# Tuning a minibinder against a bacterial PilZ domain-containing protein

Target sequence: MELETDMERRWSDRLHVALDAVLLPQDSPLERCRTRDIGLEGAFLCTRQPRFRTGTRLDVEFLVPRDGELARRCLPALVIHHAEDGLGVMFLAFDQQTFRSIEELVYGTASLRLGAGN

Starting binder sequence: MLSEEELEEFDREMDRETEPLNRELNEVLDELIEENEDPDEDVLSRLFRRAHRKFLRRFMRIQKKYANQ

Here is the predicted structure of the unmutated complex.
Amino acid sequence: MELETDMERRWSDRLHVALDAVLLPQDSPLERCRTRDIGLEGAFLCTRQPRFRTGTRLDVEFLVPRDGELARRCLPALVIHHAEDGLGVMFLAFDQQTFRSIEELVYGTASLRLGAGN
Amino acid sequence: MLSEEELEEFDREMDRETEPLNRELNEVLDELIEENEDPDEDVLSRLFRRAHRKFLRRFMRIQKKYANQ
């Protein structure tokens, strides 16, 4: 019960942080941007010219710490919202590796949530 | 503590249980996008929220299974 409730809260939470990111569209040039916020479900990406419509598939690439250096993590995403100053995206991959990558990016520590009730 | 073998089993079970969800979501998205040039934001949001809820429930069930060892 408590673990499930805590996990549900973390799943919807957003960290308000500016992270460097790269948009990797399927059929157009890459675009550098920054997040306004990011969470386990997705992110809001700052861009002045929202040239991607809702329903557009693209990859978002982030730099995350790993073993004392930076590693690139590429997450598949879908544009679900656009505004004058940016794009809201949701991550398309529902697997443990992707979940851990996002968790590392957002919270700085990779871990399985085993035994969290301790 | 989980052994390396138990962690590998956890990962395999997670992948096996989430693969159908990813496939289902992508199939529904492909159909929706083919039928609509600019899909409604509310429709997309509800679709993702439903998919994320299914994933979360499976993830927590499996995580709890291994956390009780």

The site on this PilZ domain-containing protein centres on a hydrophobic patch formed by target L78, I80, M90, L92 and F94, and extends to W11 and F99. Target R57, E41 and Q96 offer polar partners. The 69-residue binder covers the site with two helices and the loop between them.

All structures here are computer models, and every effect on binding is predicted from them rather than measured. Each round makes one or more replacements in the running best, which is initially the starting binder.

## Round 1: F59→Q/Q63→Y

In the binder's second helix, F59 rests against target F99, and Q63 grazes target L112. Does F59→Q/Q63→Y cost us anything in binding?

Result: Yes, predicted binding falls, and the starting binder stays. The variant cannot be placed reliably on the target, so contacts cannot explain the loss or assign it to either replacement.

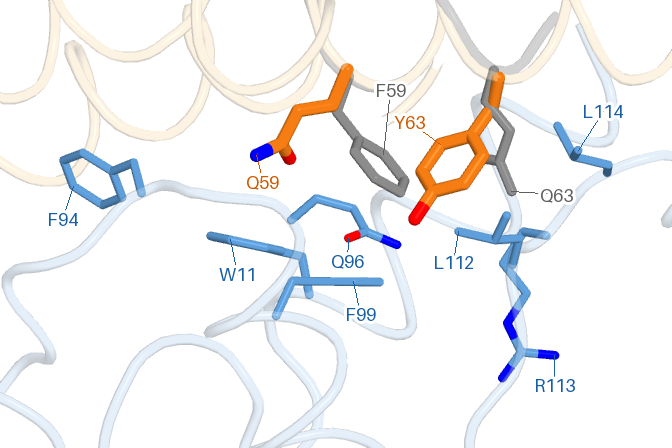
F59→Q/Q63→Y is overlaid on the earlier pose, with old side chains gray, new ones orange, and target residues, including Q96, F99 and L112, blue. Throughout, dashed lines are the polar contacts of just the one model drawn; the description keeps to bonds found in a majority of the models.

## Round 2: F48→V

Binder F48, in the second helix, lies across target L78, I80, M90 and L92. Would F48→V disrupt binding?

Result: No, it enhances predicted binding and becomes the running best. Valine reaches only target M90 and L92, while binder R49 gains a salt bridge to target E41 and binder D11 a hydrogen bond to target Q96. A smaller hydrophobic side chain may let its neighbours settle better, despite some lost contacts.

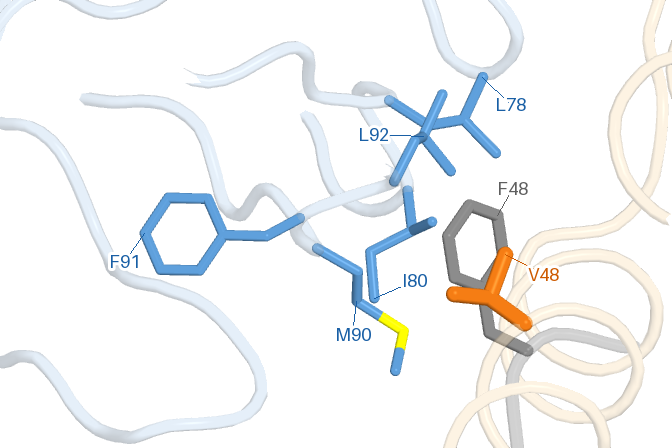
F48→V is shown with target L78, I80, M90 and L92.

## Round 3: T18→K/F59→M

Binder T18, in the first helix, touches target F94 and hydrogen-bonds to its backbone, while binder F59 meets target F99. Can T18→K/F59→M be regarded as beneficial?

Result: No, it is predicted to be strongly detrimental. M59 still meets target F99, but K18 finds no lasting partner and the binder moves. A long, charged lysine may fit poorly beside target F94, though neither replacement is tested alone.

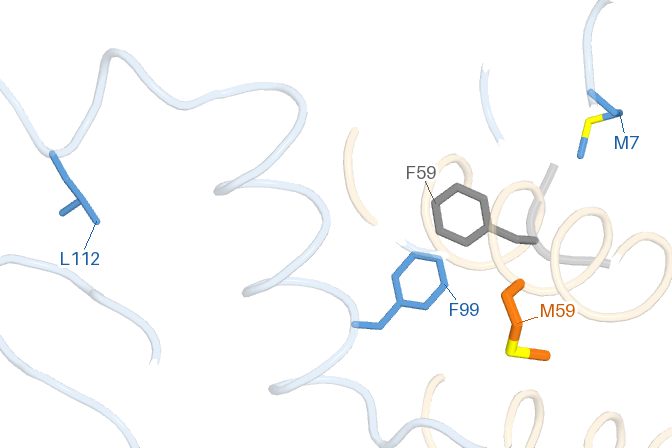
F59→M is shown with target M7, F99 and L112.

## Round 4: F10→E/F55→H

F10, in the binder's first helix, leans on target Q96. F55, in its second, nestles among target W11, F94 and F99. Does F10→E/F55→H cost us any binding?

Result: Yes, computed binding weakens. The binder repositions, E10 only brushes target R113, and H55 loses hold of the aromatic cluster. Both replacements give up hydrophobic surface, so either could be responsible.

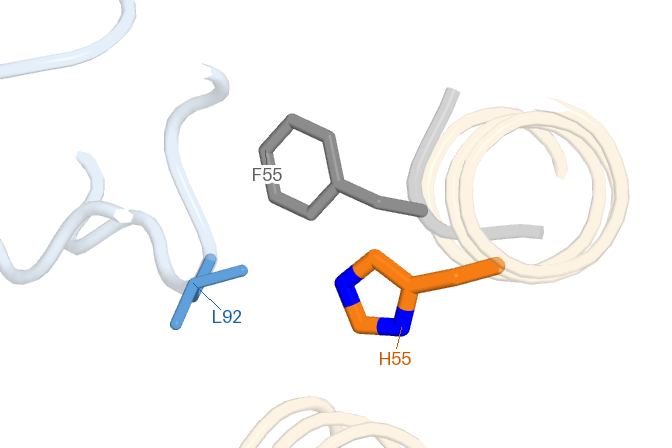
F55→H is shown near target L92, with the old binder overlaid on the new pose.

## Round 5: F59→Q

Binder F59 still sits against target F99. Would F59→Q alone disrupt binding?

Result: No, modelled binding improves, making this the running best. Glutamine keeps the contact with target F99 and adds a hydrogen bond to target Q96, a plausible source of the gain. This casts suspicion on Q63→Y in round 1, although that variant also still carried F48.

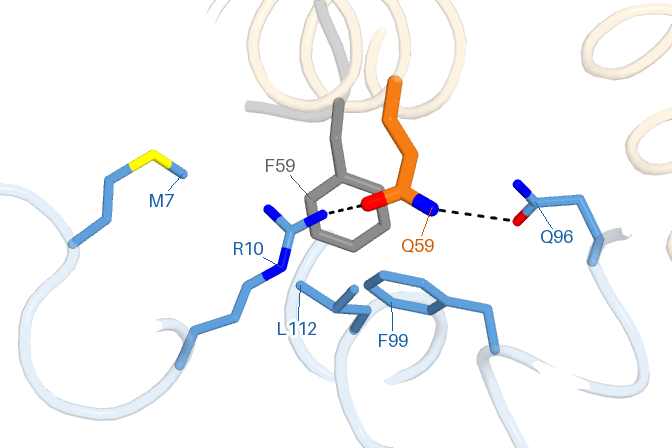
F59→Q is shown with target Q96, F99 and L112.

## Round 6: F55→E

Binder F55 now contacts target F94 and F99. Can F55→E be regarded as beneficial for engaging the target?

Result: No, it is highly detrimental in the prediction. E55 makes no stable contact, and binder Q59 loses its packing against target F99. A carboxylate is costly to bury among aromatic rings, and since histidine also disengages here, this spot probably needs a large hydrophobic group.

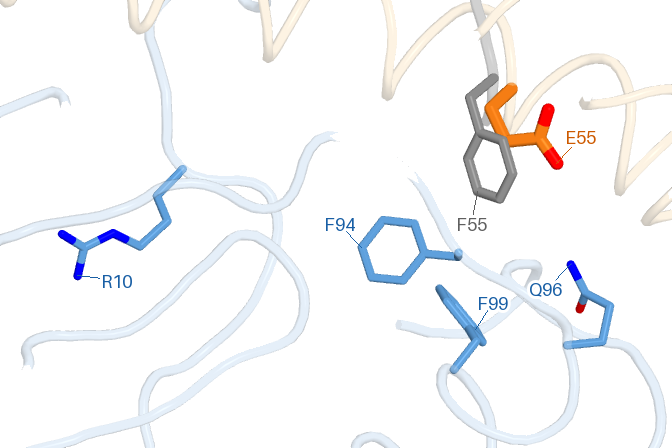
F55→E is shown with target F94, Q96 and F99.

## Round 7: H52→S/N68→A

In the binder's second helix, H52 touches target W11 and E41 and hydrogen-bonds to the backbone of target F91. Binder N68, near that helix's end, has no regular partner. Does H52→S/N68→A cost us anything?

Result: Yes, predicted binding drops. S52 contacts target W11 and F94 but lacks the backbone bond, and A68 stays unengaged. Serine's short reach is the likelier cause, though the pair is not separated.

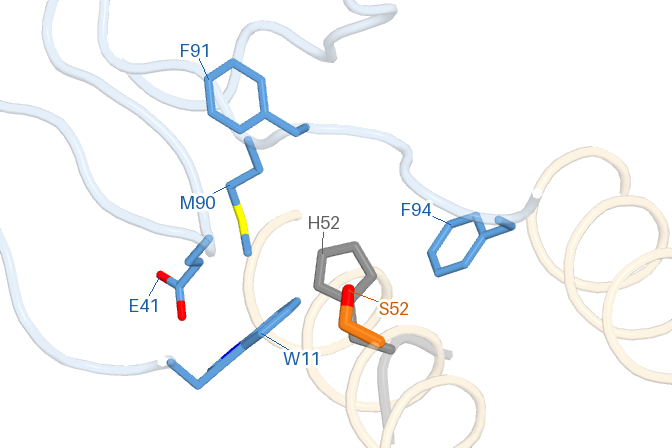
H52→S is shown with target W11, E41, F91 and F94.

## Round 8: L7→E

Binder L7, early in the first helix, lies along target R100. Would L7→E disrupt binding?

Result: Yes, binding is expected to weaken. E7 stays against target R100 and even forms a salt bridge with it, while binder Q63 loses target L112. An exposed charge pair may be worth less than leucine's nonpolar contact with the arginine's carbon chain.

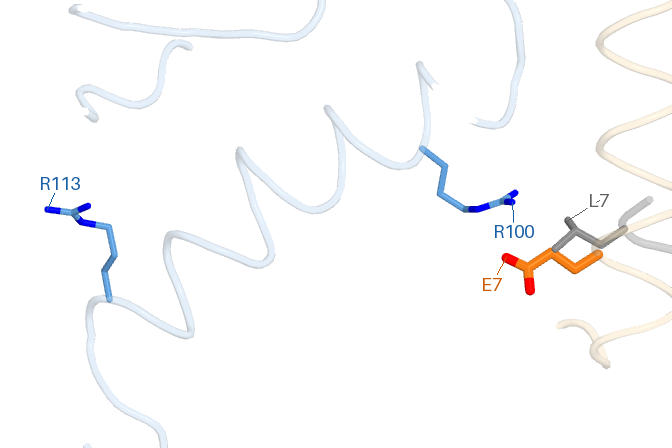
L7→E is shown with target R100 and R113.

## Round 9: M1→N/S45→A

M1, at the binder's tip, skims target L114, and S45, in its second helix, lightly contacts target I80 and M90. Can M1→N/S45→A be regarded as beneficial?

Result: Yes, it benefits predicted binding, and both replacements join the running best. N1 brushes target G115 and N118, A45 keeps serine's light contacts, and binder R49 gains a hydrogen bond to the backbone of target R9. Alanine favors helices and may suit its nonpolar neighbours, but the credit belongs to the pair.

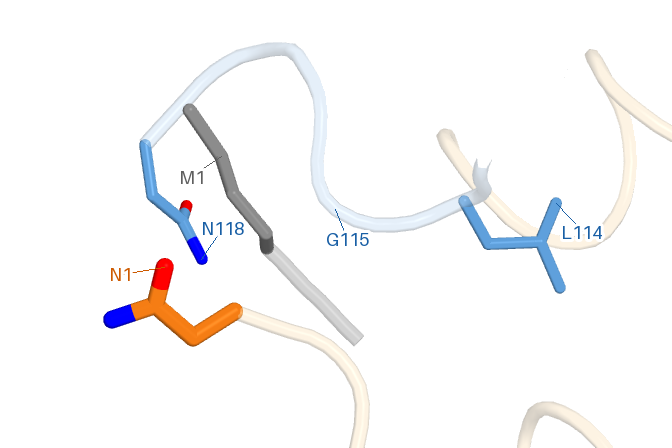
M1→N is shown with target L114, G115 and N118.

## Round 10: D11→N/Y66→E

Binder D11, in the first helix, touches target Q96 and forms a salt bridge with target R100. Binder Y66, late in the second, rests on target L114. Does D11→N/Y66→E cost us any binding?

Result: Yes, the computed loss is large. Neutral N11 keeps target Q96 but gives up the salt bridge, and E66 lets go of target L114. Either loss, or both, could account for the drop.

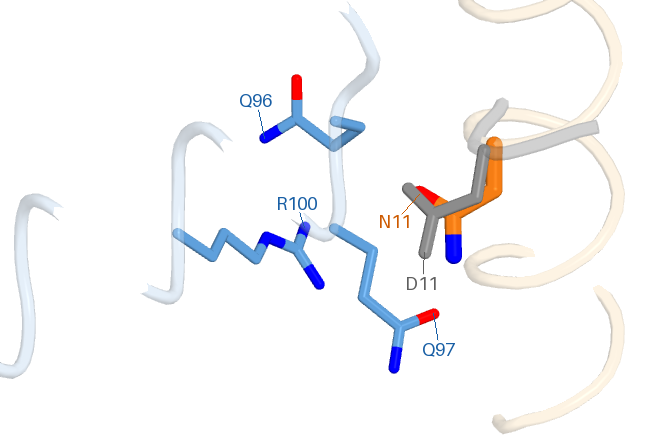
D11→N is shown with target Q96, Q97 and R100.

## Round 11: L29→I

Binder L29, in the first helix, fits against target L78 and L92. Would L29→I disrupt binding?

Result: Yes, modelled binding is severely disrupted. I29 retains only target L78, the binder settles differently, and binder L44 loses that same leucine. Isoleucine is as large as leucine but branches closer to the backbone, so shape appears to matter here.

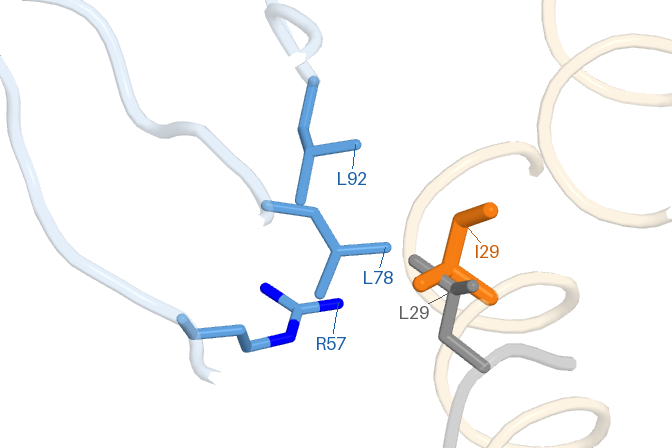
L29→I is shown with target R57, L78 and L92.

## Round 12: D38→I

Binder D38, in the loop between the helices, makes only glancing contact with target T54. Can D38→I be regarded as beneficial?

Result: No, it is predicted to be very harmful. I38 just reaches target R53, while binder L25, L44 and R49 each lose an interaction. Aspartate often stabilizes turns, so it may help the loop position both helices.

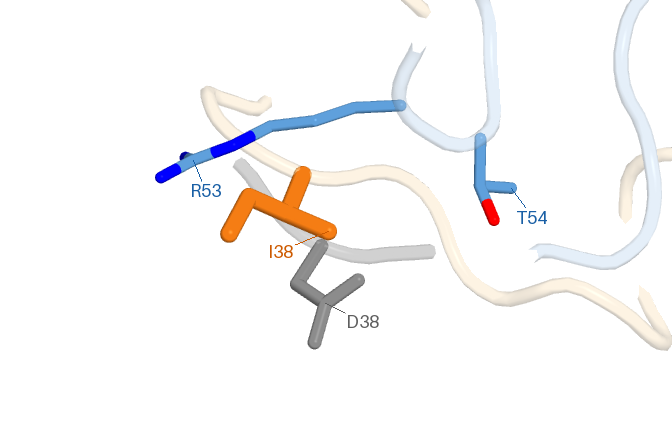
D38→I is shown with target R53 and T54.

## Round 13: F10→A

Binder F10 now spans target Q96 and L114. Does F10→A cost us anything in binding?

Result: Yes, predicted binding falls sharply. A10 holds neither partner, the binder shifts, and binder L7 comes away from target R100. A methyl group is probably too small to fill the ring's place.

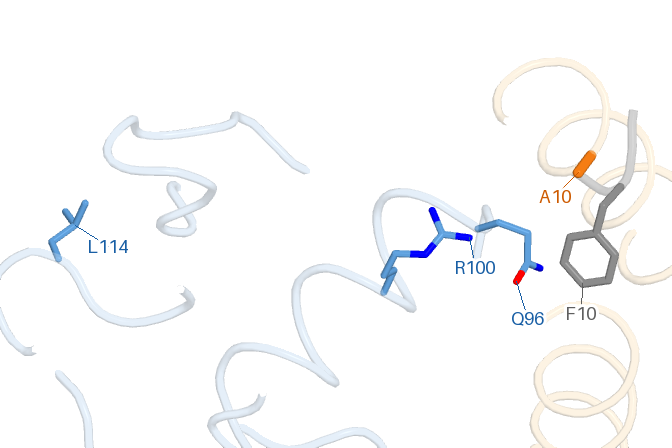
F10→A is shown with target Q96, R100 and L114.

## Round 14: A45→G

Binder A45 sits just within reach of target I80 and M90. Would A45→G disrupt binding?

Result: No, computed binding looks essentially undisturbed, and the running best keeps alanine. G45 still grazes target M90, suggesting that the methyl group contributes little.

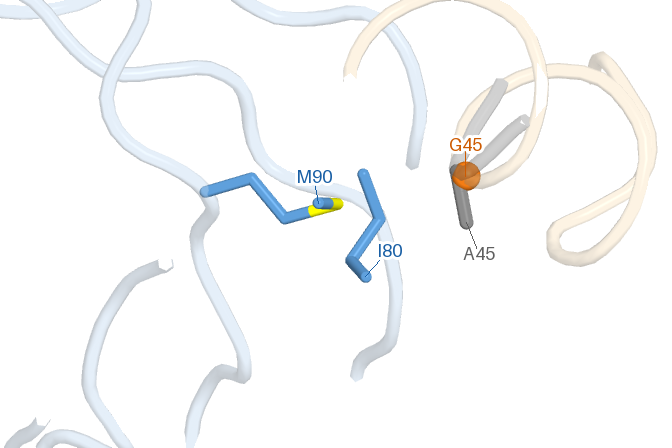
A45→G is shown with target I80 and M90.

## Round 15: F10→I

The ring of binder F10 remains against target Q96 and L114. Can F10→I be regarded as beneficial?

Result: No, it is strongly detrimental in the model. I10 fails to hold either partner, and the binder again moves. With alanine failing too, the position seems to need phenylalanine's long, flat shape as well as its hydrophobicity.

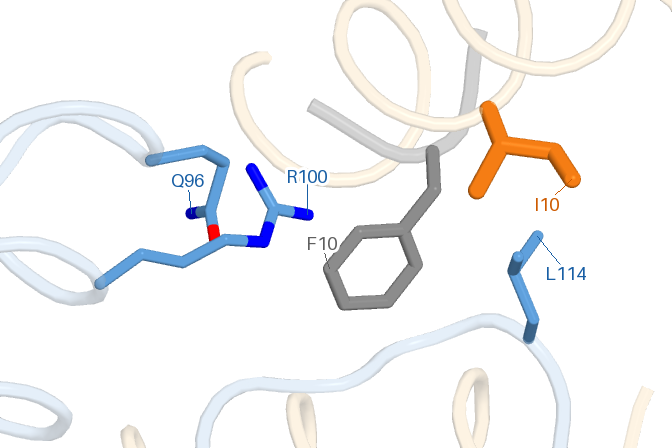
F10→I is shown with target Q96, R100 and L114.

## Round 16: M60→R

Binder M60, in the second helix, has no persistent target partner in the running best. Does M60→R cost us any binding?

Result: No, it gains predicted binding and becomes the running best. R60 also lacks a lasting partner, and although binder N1 settles against target G115, the contacts do not clearly explain the gain.

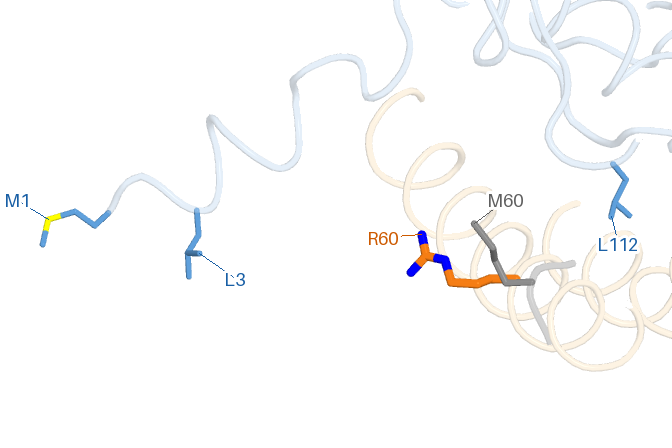
M60→R is shown with target M1, L3 and L112.

## What this target wants

The overall best design carries M1→N/S45→A/F48→V/F59→Q/M60→R. It is predicted to bind far better than the starting binder, and its interface is modelled with confidence.

Final binder sequence: NLSEEELEEFDREMDRETEPLNRELNEVLDELIEENEDPDEDVLARLVRRAHRKFLRRQRRIQKKYANQ

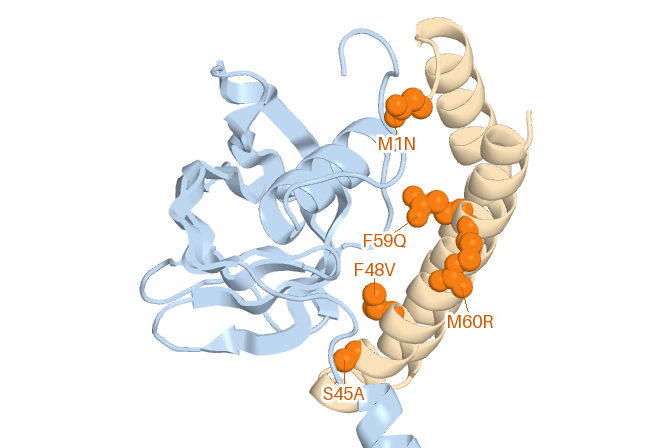
The final complex shows the target in pale blue, the binder in pale orange, and side chains that differ from the start as orange spheres.

The predictions favor hydrophobic side chains of specific shapes. On the binder, these are phenylalanine at 10 against target Q96 and the target's tail, phenylalanine at 55 against target F94 and F99, and leucine at 29 against target L78 and L92. At binder position 48, compact valine does better over target M90 and L92 than phenylalanine.

Among polar contacts, they favor binder Q59, which hydrogen-bonds to target Q96 while touching target F99. Paired replacements suggest, less firmly, keeping binder H52 for the backbone of target F91, D11 for target R100, and T18 and Y66. Binder D38 and R60 are preferred despite little direct contact, while position 45 accepts alanine or glycine.

The predictions argue against glutamate at binder position 55, alanine at 10, and isoleucine at 10, 29 or 38. They also favor leucine over glutamate at binder position 7, even though glutamate offers a salt bridge to target R100.